The target is a DUF995 domain-containing protein from Pseudoruegeria.

Target sequence: MKAILAAVLALAPATGFAAEWKTLGENEILAVLAGASVEYIAARQEFLSSGDTIWDTGEKQLGHWTVNGGKYCSQWPPSSEITCYTVEQMVEDESRIRFTDPQGKVSNGRITGRK

Starting minibinder sequence: QTAAEKAIEMWDKGKDAYKELVKLVGGKSKEIIKQAQAIVSKYQGNQEKAYKLLEEMIEEVRKAQQ

Structure prediction before any mutation:
Amino acid sequence: MKAILAAVLALAPATGFAAEWKTLGENEILAVLAGASVEYIAARQEFLSSGDTIWDTGEKQLGHWTVNGGKYCSQWPPSSEITCYTVEQMVEDESRIRFTDPQGKVSNGRITGRK
Amino acid sequence: QTAAEKAIEMWDKGKDAYKELVKLVGGKSKEIIKQAQAIVSKYQGNQEKAYKLLEEMIEEVRKAQQ
Repeated sequence: MKAILAAVLALAPATGFAAEWKTLGENEILAVLAGASVEYIAARQEFLSSGDTIWDTGEKQLGHWTVNGGKYCSQWPPSSEITCYTVEQMVEDESRIRFTDPQGKVSNGRITGRK
Repeated sequence: QTAAEKAIEMWDKGKDAYKELVKLVGGKSKEIIKQAQAIVSKYQGNQEKAYKLLEEMIEEVRKAQQ
């Protein structure tokens, strides 16, 4: 009579266990990001169709972005390092996206506008 | 409240807390803002904790401004 593991879950509010996320393929990432404005908790990012991107924390930083191998990739001068991220979109709210870097660090954003 | 609604709420609260902190320091303390950015970066996978830590920073700044 002891569903101890289930009992722990039953202490949660009567909601689902987690938001659902869809991993975006290369064409989907391009369609979602090109021309988009994305808000993060402590920053804003503009994705220009030109392949430029602007990171804004009160000071703007210009970088370059592309989609390669099913991932969003960016490079932020003066560094030549290219970092690529898996991109996911929330099933329940298509304005919500998240990026996961090679170390598993997640960045949550909200699309607030386009072009 | 669904899990998606809770996740959205915690992100929104974290964003609001960050904005309030920036307003309180008025851009005069880059150290405090960098500390807040580090908290957000460290706890991006735990948005509720990020929000609560930002609220604690707000309380500390408000006390220091008394």

All structures and outcomes here are computed by prediction rather than measured, so real binding may differ.

## Mutant 1: G14W

Q: Is binding predicted to survive G14W intact?

A: No, it weakens. Gly14, in the binder's first helix, only grazes target Ile41. Tryptophan rests against that residue, but binder Trp11 and Gln44 lose hydrogen bonds to target Asn108, and Gln44 loses one to target Ser107. The bulky ring may nudge its neighbors out of position.

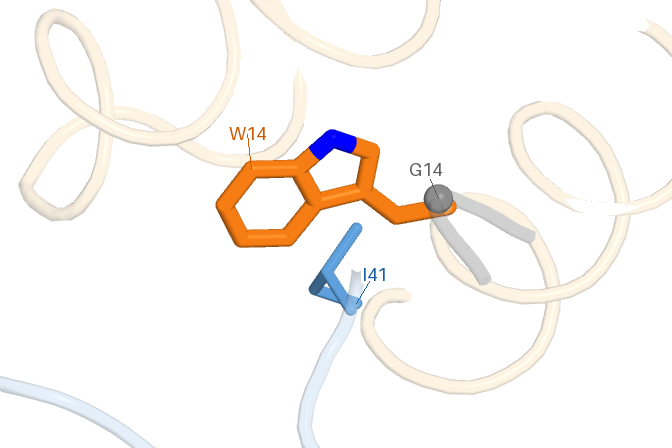
G14W beside target Ile41, with the old side chain in gray, the new one in orange and target residues in blue. Only one of the repeated predictions is pictured each time, with dashes for its possible hydrogen bonds; the text follows the consensus of the predictions, so the two can differ.

## Mutant 2: T2M

Q: How is T2M expected to bind relative to the baseline, still the starting design?

A: Likely less well. Thr2, in the binder's opening loop, brushes target Thr15, whereas methionine lies against target Phe17. That hydrophobic pairing looks reasonable, and the contacts do not explain the decline.

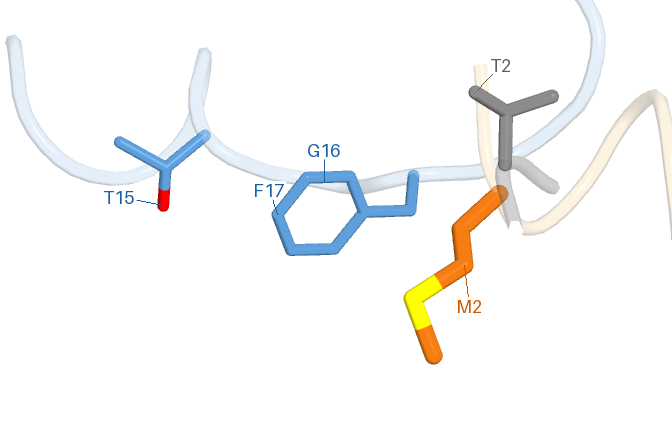
T2M with target Thr15, Gly16 and Phe17.

## Mutant 3: A3T+K15Q

Q: Consider A3T+K15Q. Does it raise, lower or preserve predicted binding?

A: It lowers it. Both positions lie in the binder's first helix. Ala3 nestles against target Gly16, Phe17 and Ala18, while threonine finds no lasting partner. Lys15 forms a salt bridge with target Glu39, hydrogen-bonds to the Tyr40 backbone and leans on Ile41. Glutamine keeps the Ile41 contact but offers Glu39 only a neutral hydrogen bond and lets go of Tyr40.

Binder Ala4 also leaves target Glu92, and binder Ser41 and Gln44 lose hydrogen bonds to target Lys105 and Asn108, respectively. Either mutation could be responsible.

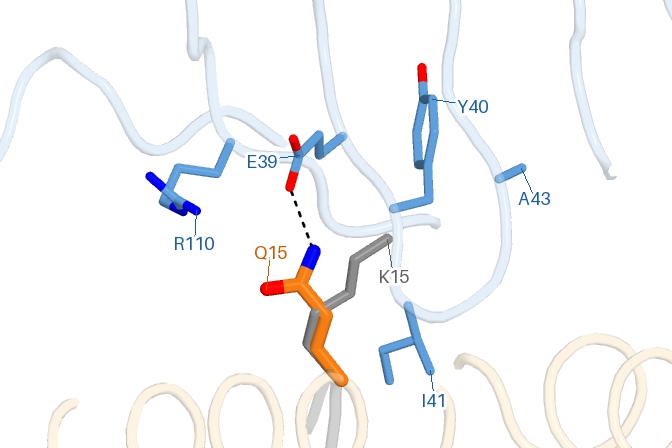
K15Q with target Glu39, Tyr40 and Ile41.

## Mutant 4: T2S

Q: True or false: T2S would cost the binder some of its predicted binding.

A: False; binding is retained. Serine gives up threonine's faint contact with target Thr15 and makes no lasting replacement, which suggests that contact matters little.

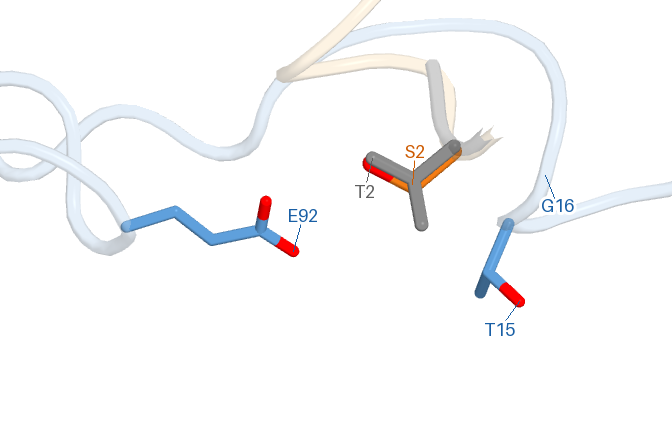
T2S with target Thr15, Gly16 and Glu92.

## Mutant 5: A4L

Q: Does modelled binding come through A4L intact?

A: No, it weakens sharply. Ala4, early in the binder's first helix, sits against target Glu92. With leucine, the prediction cannot settle on a reliable placement for the binder, so the new contacts are unknown. The spot may be too tight for a larger side chain.

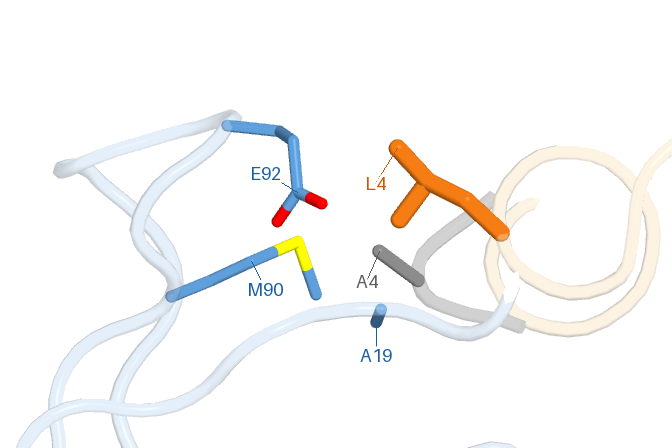
A4L with target Ala19, Met90 and Glu92.

## Mutant 6: Q47L

Q: What is the expected outcome of Q47L against the baseline?

A: Binding likely improves, and this mutant becomes the baseline. Gln47, in the binder's third helix, presses against target Asn108, while leucine only skims Asn108 and Ile41. A nonpolar side chain may suit the surroundings of Ile41, but such light contacts do not clearly explain the gain.

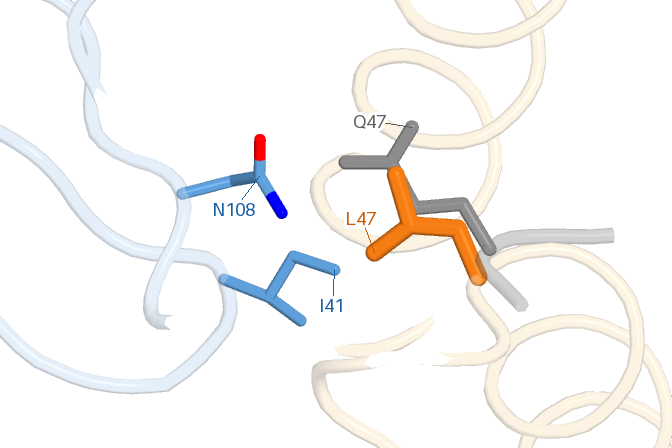
Q47L with target Ile41 and Asn108.

## Mutant 7: A4M+E5I

Q: Take A4M+E5I. Does computed binding rise, fall or hold?

A: It falls steeply. In this baseline, binder Ala4 lightly touches target Met90 and Glu92, and its helix neighbor Glu5 grazes Glu92. Methionine lies against target Ala19 and Met90, while isoleucine has no persistent contact. Bulk at position 4 is again a suspect, though this pair cannot separate the two effects.

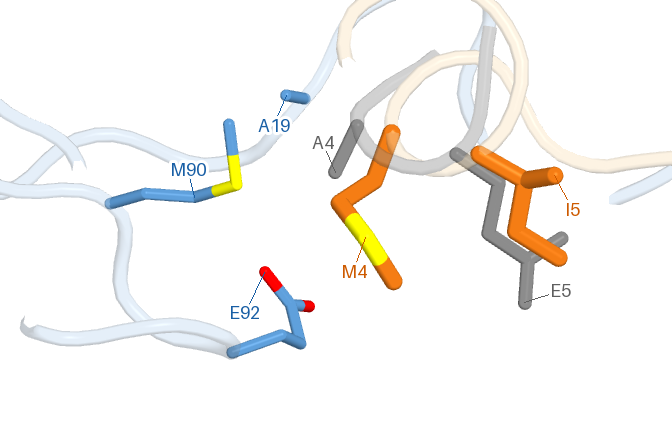
A4M+E5I with target Ala19, Met90 and Glu92, the old binder overlaid on the new pose.

## Mutant 8: Q44E

Q: True or false: Q44E is expected to cost some binding.

A: False; it gains predicted binding and joins Q47L in the baseline. Position 44 lies in the loop between the binder's second and third helices. In the Q47L design, glutamine simply rests on target Ser107. Glutamate keeps that contact and adds a hydrogen bond from its backbone to target Asn108, a bond the starting design also had. It may seat the loop better against this target strand.

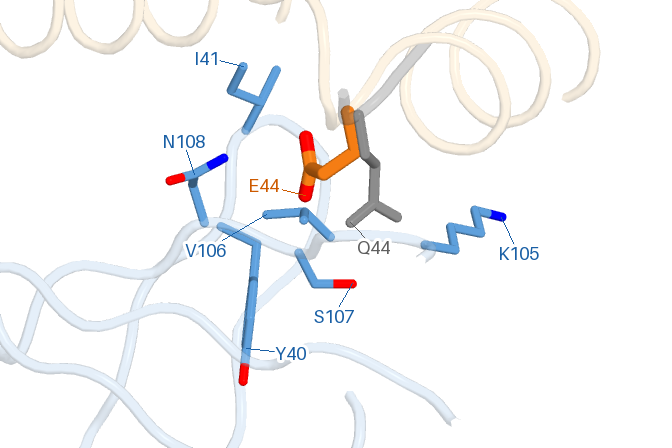
Q44E with target Lys105, Val106, Ser107 and Asn108.

## Mutant 9: Q37E

Q: Should binding survive Q37E intact, according to the prediction?

A: No, it weakens. In the binder's second helix, both glutamine and glutamate only brush target Ala42 and Thr57. The contacts offer no explanation, though negative charge may be unwelcome here.

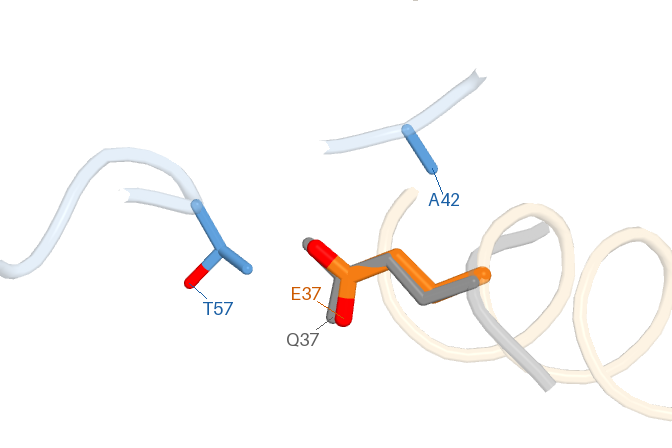
Q37E with target Ala42 and Thr57.

## Mutant 10: D12S+Q37K

Q: How should D12S+Q37K compare with the baseline?

A: Predicted binding is impaired. Asp12, in the binder's first helix, forms a salt bridge with target Arg96, whereas short, neutral serine has no stable partner. Lysine at 37 replaces glutamine's glancing contacts with a hydrogen bond to target Thr57. Losing the salt bridge plausibly outweighs that bond, but neither mutation is tested alone.

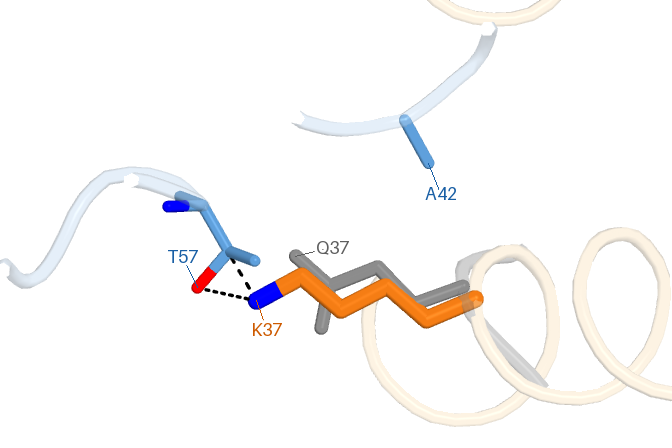
Q37K with target Ala42 and Thr57.

## Mutant 11: A3P

Q: Consider A3P. Does it raise, lower or preserve expected binding?

A: It preserves it, and the baseline stays unchanged. Binder Ala3 here contacts target Ala18, while proline spreads across Gly16, Phe17 and Ala18. Proline is often tolerated in a helix's first turn, which may explain why it does no harm, but the wider contact brings no clear benefit.

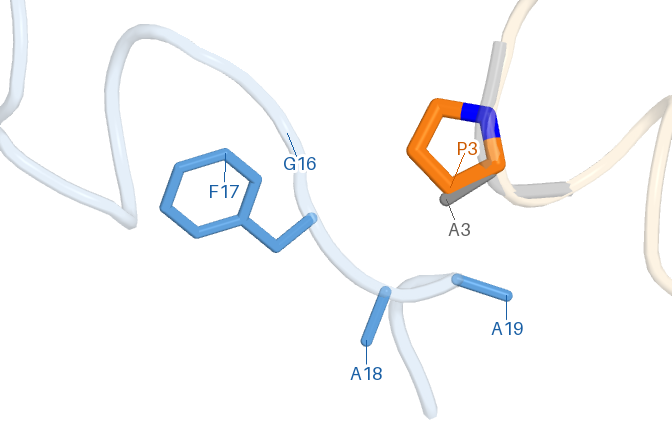
A3P with target Gly16, Phe17, Ala18 and Ala19.

## Mutant 12: V40F

Q: True or false: V40F would sacrifice some modelled binding.

A: True, and the loss is large. Val40, in the binder's second helix, fits against target Ile41 and Ala42. Phenylalanine keeps only Ile41. Binder Lys15 gains a hydrogen bond to the Ile41 backbone and binder Leu47 moves against that residue, yet these do not compensate. The ring probably distorts a fit suited to compact valine.

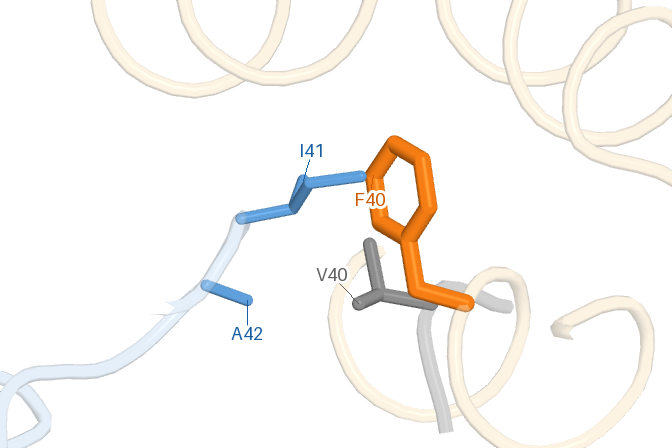
V40F with target Ile41 and Ala42.

## Mutant 13: A4M

Q: Does predicted binding withstand A4M on its own?

A: No, it drops sharply. Methionine trades alanine's contact with target Glu92 for Trp21 and Met90, and the distant binder Glu44 comes away from target Ser107. E5I is therefore not needed for a large loss. Together with A4L, this suggests that bulk at position 4 shifts the whole binder, even when it finds hydrophobic partners.

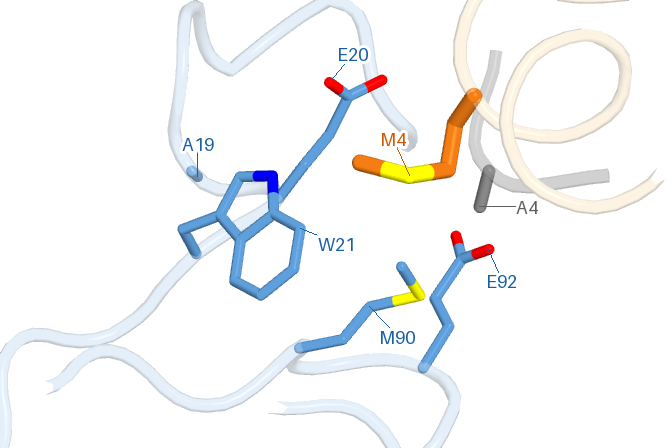
A4M with target Ala19, Trp21, Met90 and Glu92.

## Mutant 14: A3G

Q: What binding is expected of A3G relative to the baseline?

A: Likely comparable, so the baseline keeps alanine. Glycine lacks the methyl group that meets target Ala18, but its backbone hydrogen-bonds to the backbone of target Phe17. The exchange appears roughly even.

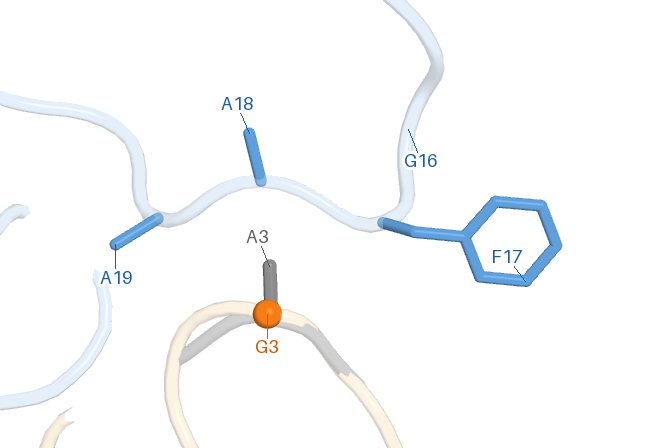
A3G with target Gly16, Phe17, Ala18 and Ala19.

## Mutant 15: K15R+Q37R

Q: Take K15R+Q37R. Does it raise, lower or preserve computed binding?

A: It raises it, and both mutations enter the baseline. Binder Arg15 keeps lysine's salt bridge to target Glu39, its hydrogen bond to the Tyr40 backbone and its contact with Ile41. It adds a hydrogen bond to the Ile41 backbone, although it comes near the like charge of target Arg44. Binder Arg37 lies firmly against target Ala42 and Thr57, which glutamine only brushed. Arginine's reach and multiple hydrogen-bond donors may help, but the gain cannot be assigned to either mutation alone.

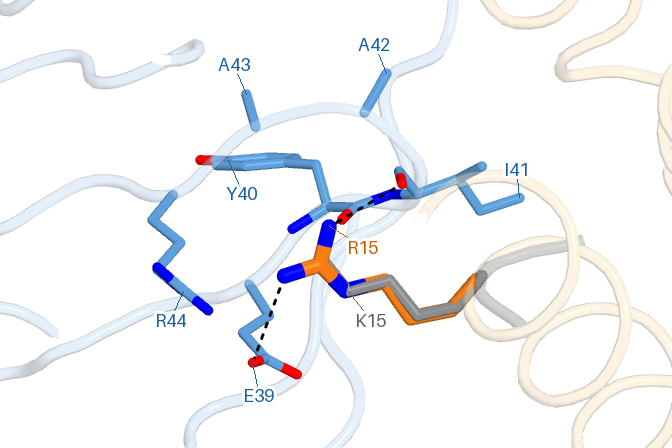
K15R with target Glu39, Tyr40, Ile41 and Arg44.

## Mutant 16: A3T+D12L

Q: True or false: A3T+D12L is predicted to cost some binding.

A: True, a great deal is lost. Binder Ala3 here touches target Gly16, Phe17 and Ala18, while threonine retains only Ala18. Leucine cannot replace Asp12's salt bridge and merely grazes target Arg96. Binder Ile8 also leaves target Asp93, though binder Arg15 settles against target Glu39. The missing salt bridge is a plausible cause, as with D12S+Q37K, but threonine may contribute too.

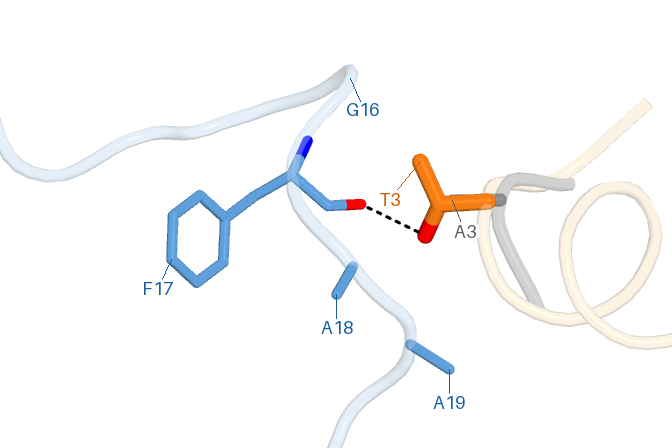
A3T with target Gly16, Phe17, Ala18 and Ala19.

## Mutant 17: A7M

Q: Is binding expected to survive A7M intact?

A: Yes, intact, and the baseline stays as it is. Ala7, in the binder's first helix, has no consistent target contact, while methionine reaches target Trp21. There seems to be room for it, but the added contact gives no clear advantage.

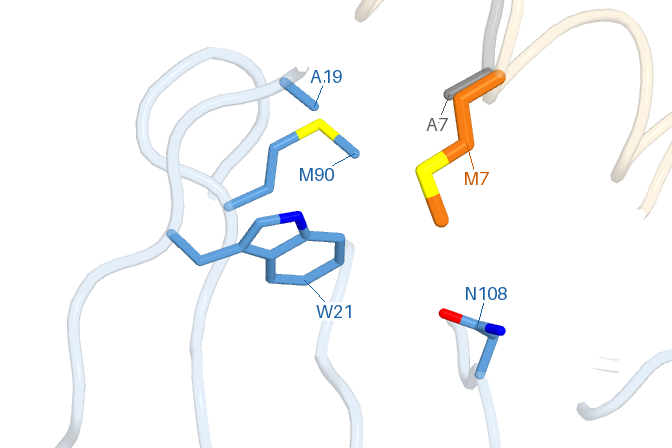
A7M with target Ala19, Trp21, Met90 and Asn108.

## What the target wants

The best design overall carries K15R+Q37R+Q44E+Q47L. It is predicted to bind far better than the starting design, with a confidently modelled interface.

Final sequence: QTAAEKAIEMWDKGRDAYKELVKLVGGKSKEIIKQARAIVSKYEGNLEKAYKLLEEMIEEVRKAQQ

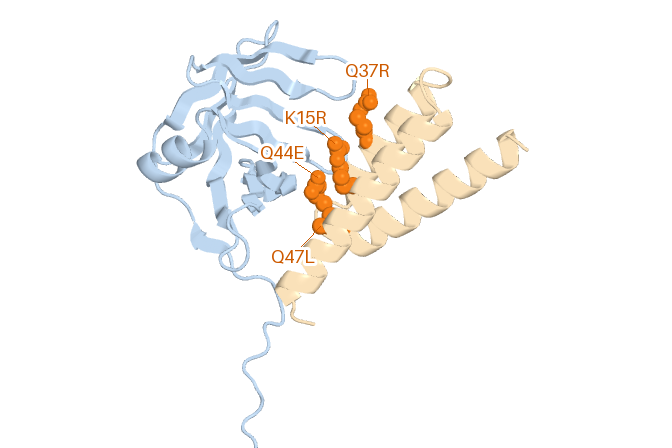
The final complex, with the target in pale blue, the binder in pale orange and side chains that differ from the start as orange spheres.

The predictions favor a nonpolar center flanked by complementary charges. Binder Trp11, Tyr18 and Val40 gather around target Ile41 and Ala42, with Trp11 also hydrogen-bonding to the Asn108 backbone, while binder Ile8 meets target Met90, Asp93 and Arg96. Of these binder residues, only Val40 is varied, so the others' importance is inferred from contacts.

On the flanks, the predictions favor an acidic residue at binder position 12 facing target Arg96, and arginines at 15, facing target Glu39, and 37, over target Ala42 and Thr57. The evidence for these comes from paired mutations. Glutamate at 44 and leucine at 47 each help separately. In the final design, binder Ser41 and Glu44 hydrogen-bond to target Lys105 and Asn108, respectively.

Small side chains are favored at binder positions 4 and 14, and compact valine at 40. Position 3 accepts alanine, glycine or proline, position 2 threonine or serine, and position 7 alanine or methionine. The predictions argue most strongly against bulk at 4 or 40, and also against tryptophan at 14, methionine at 2, glutamate at 37 and, less certainly, threonine at 3 or losing either salt bridge. An added hydrophobic contact is no guarantee of better predicted binding here, especially when it displaces existing contacts.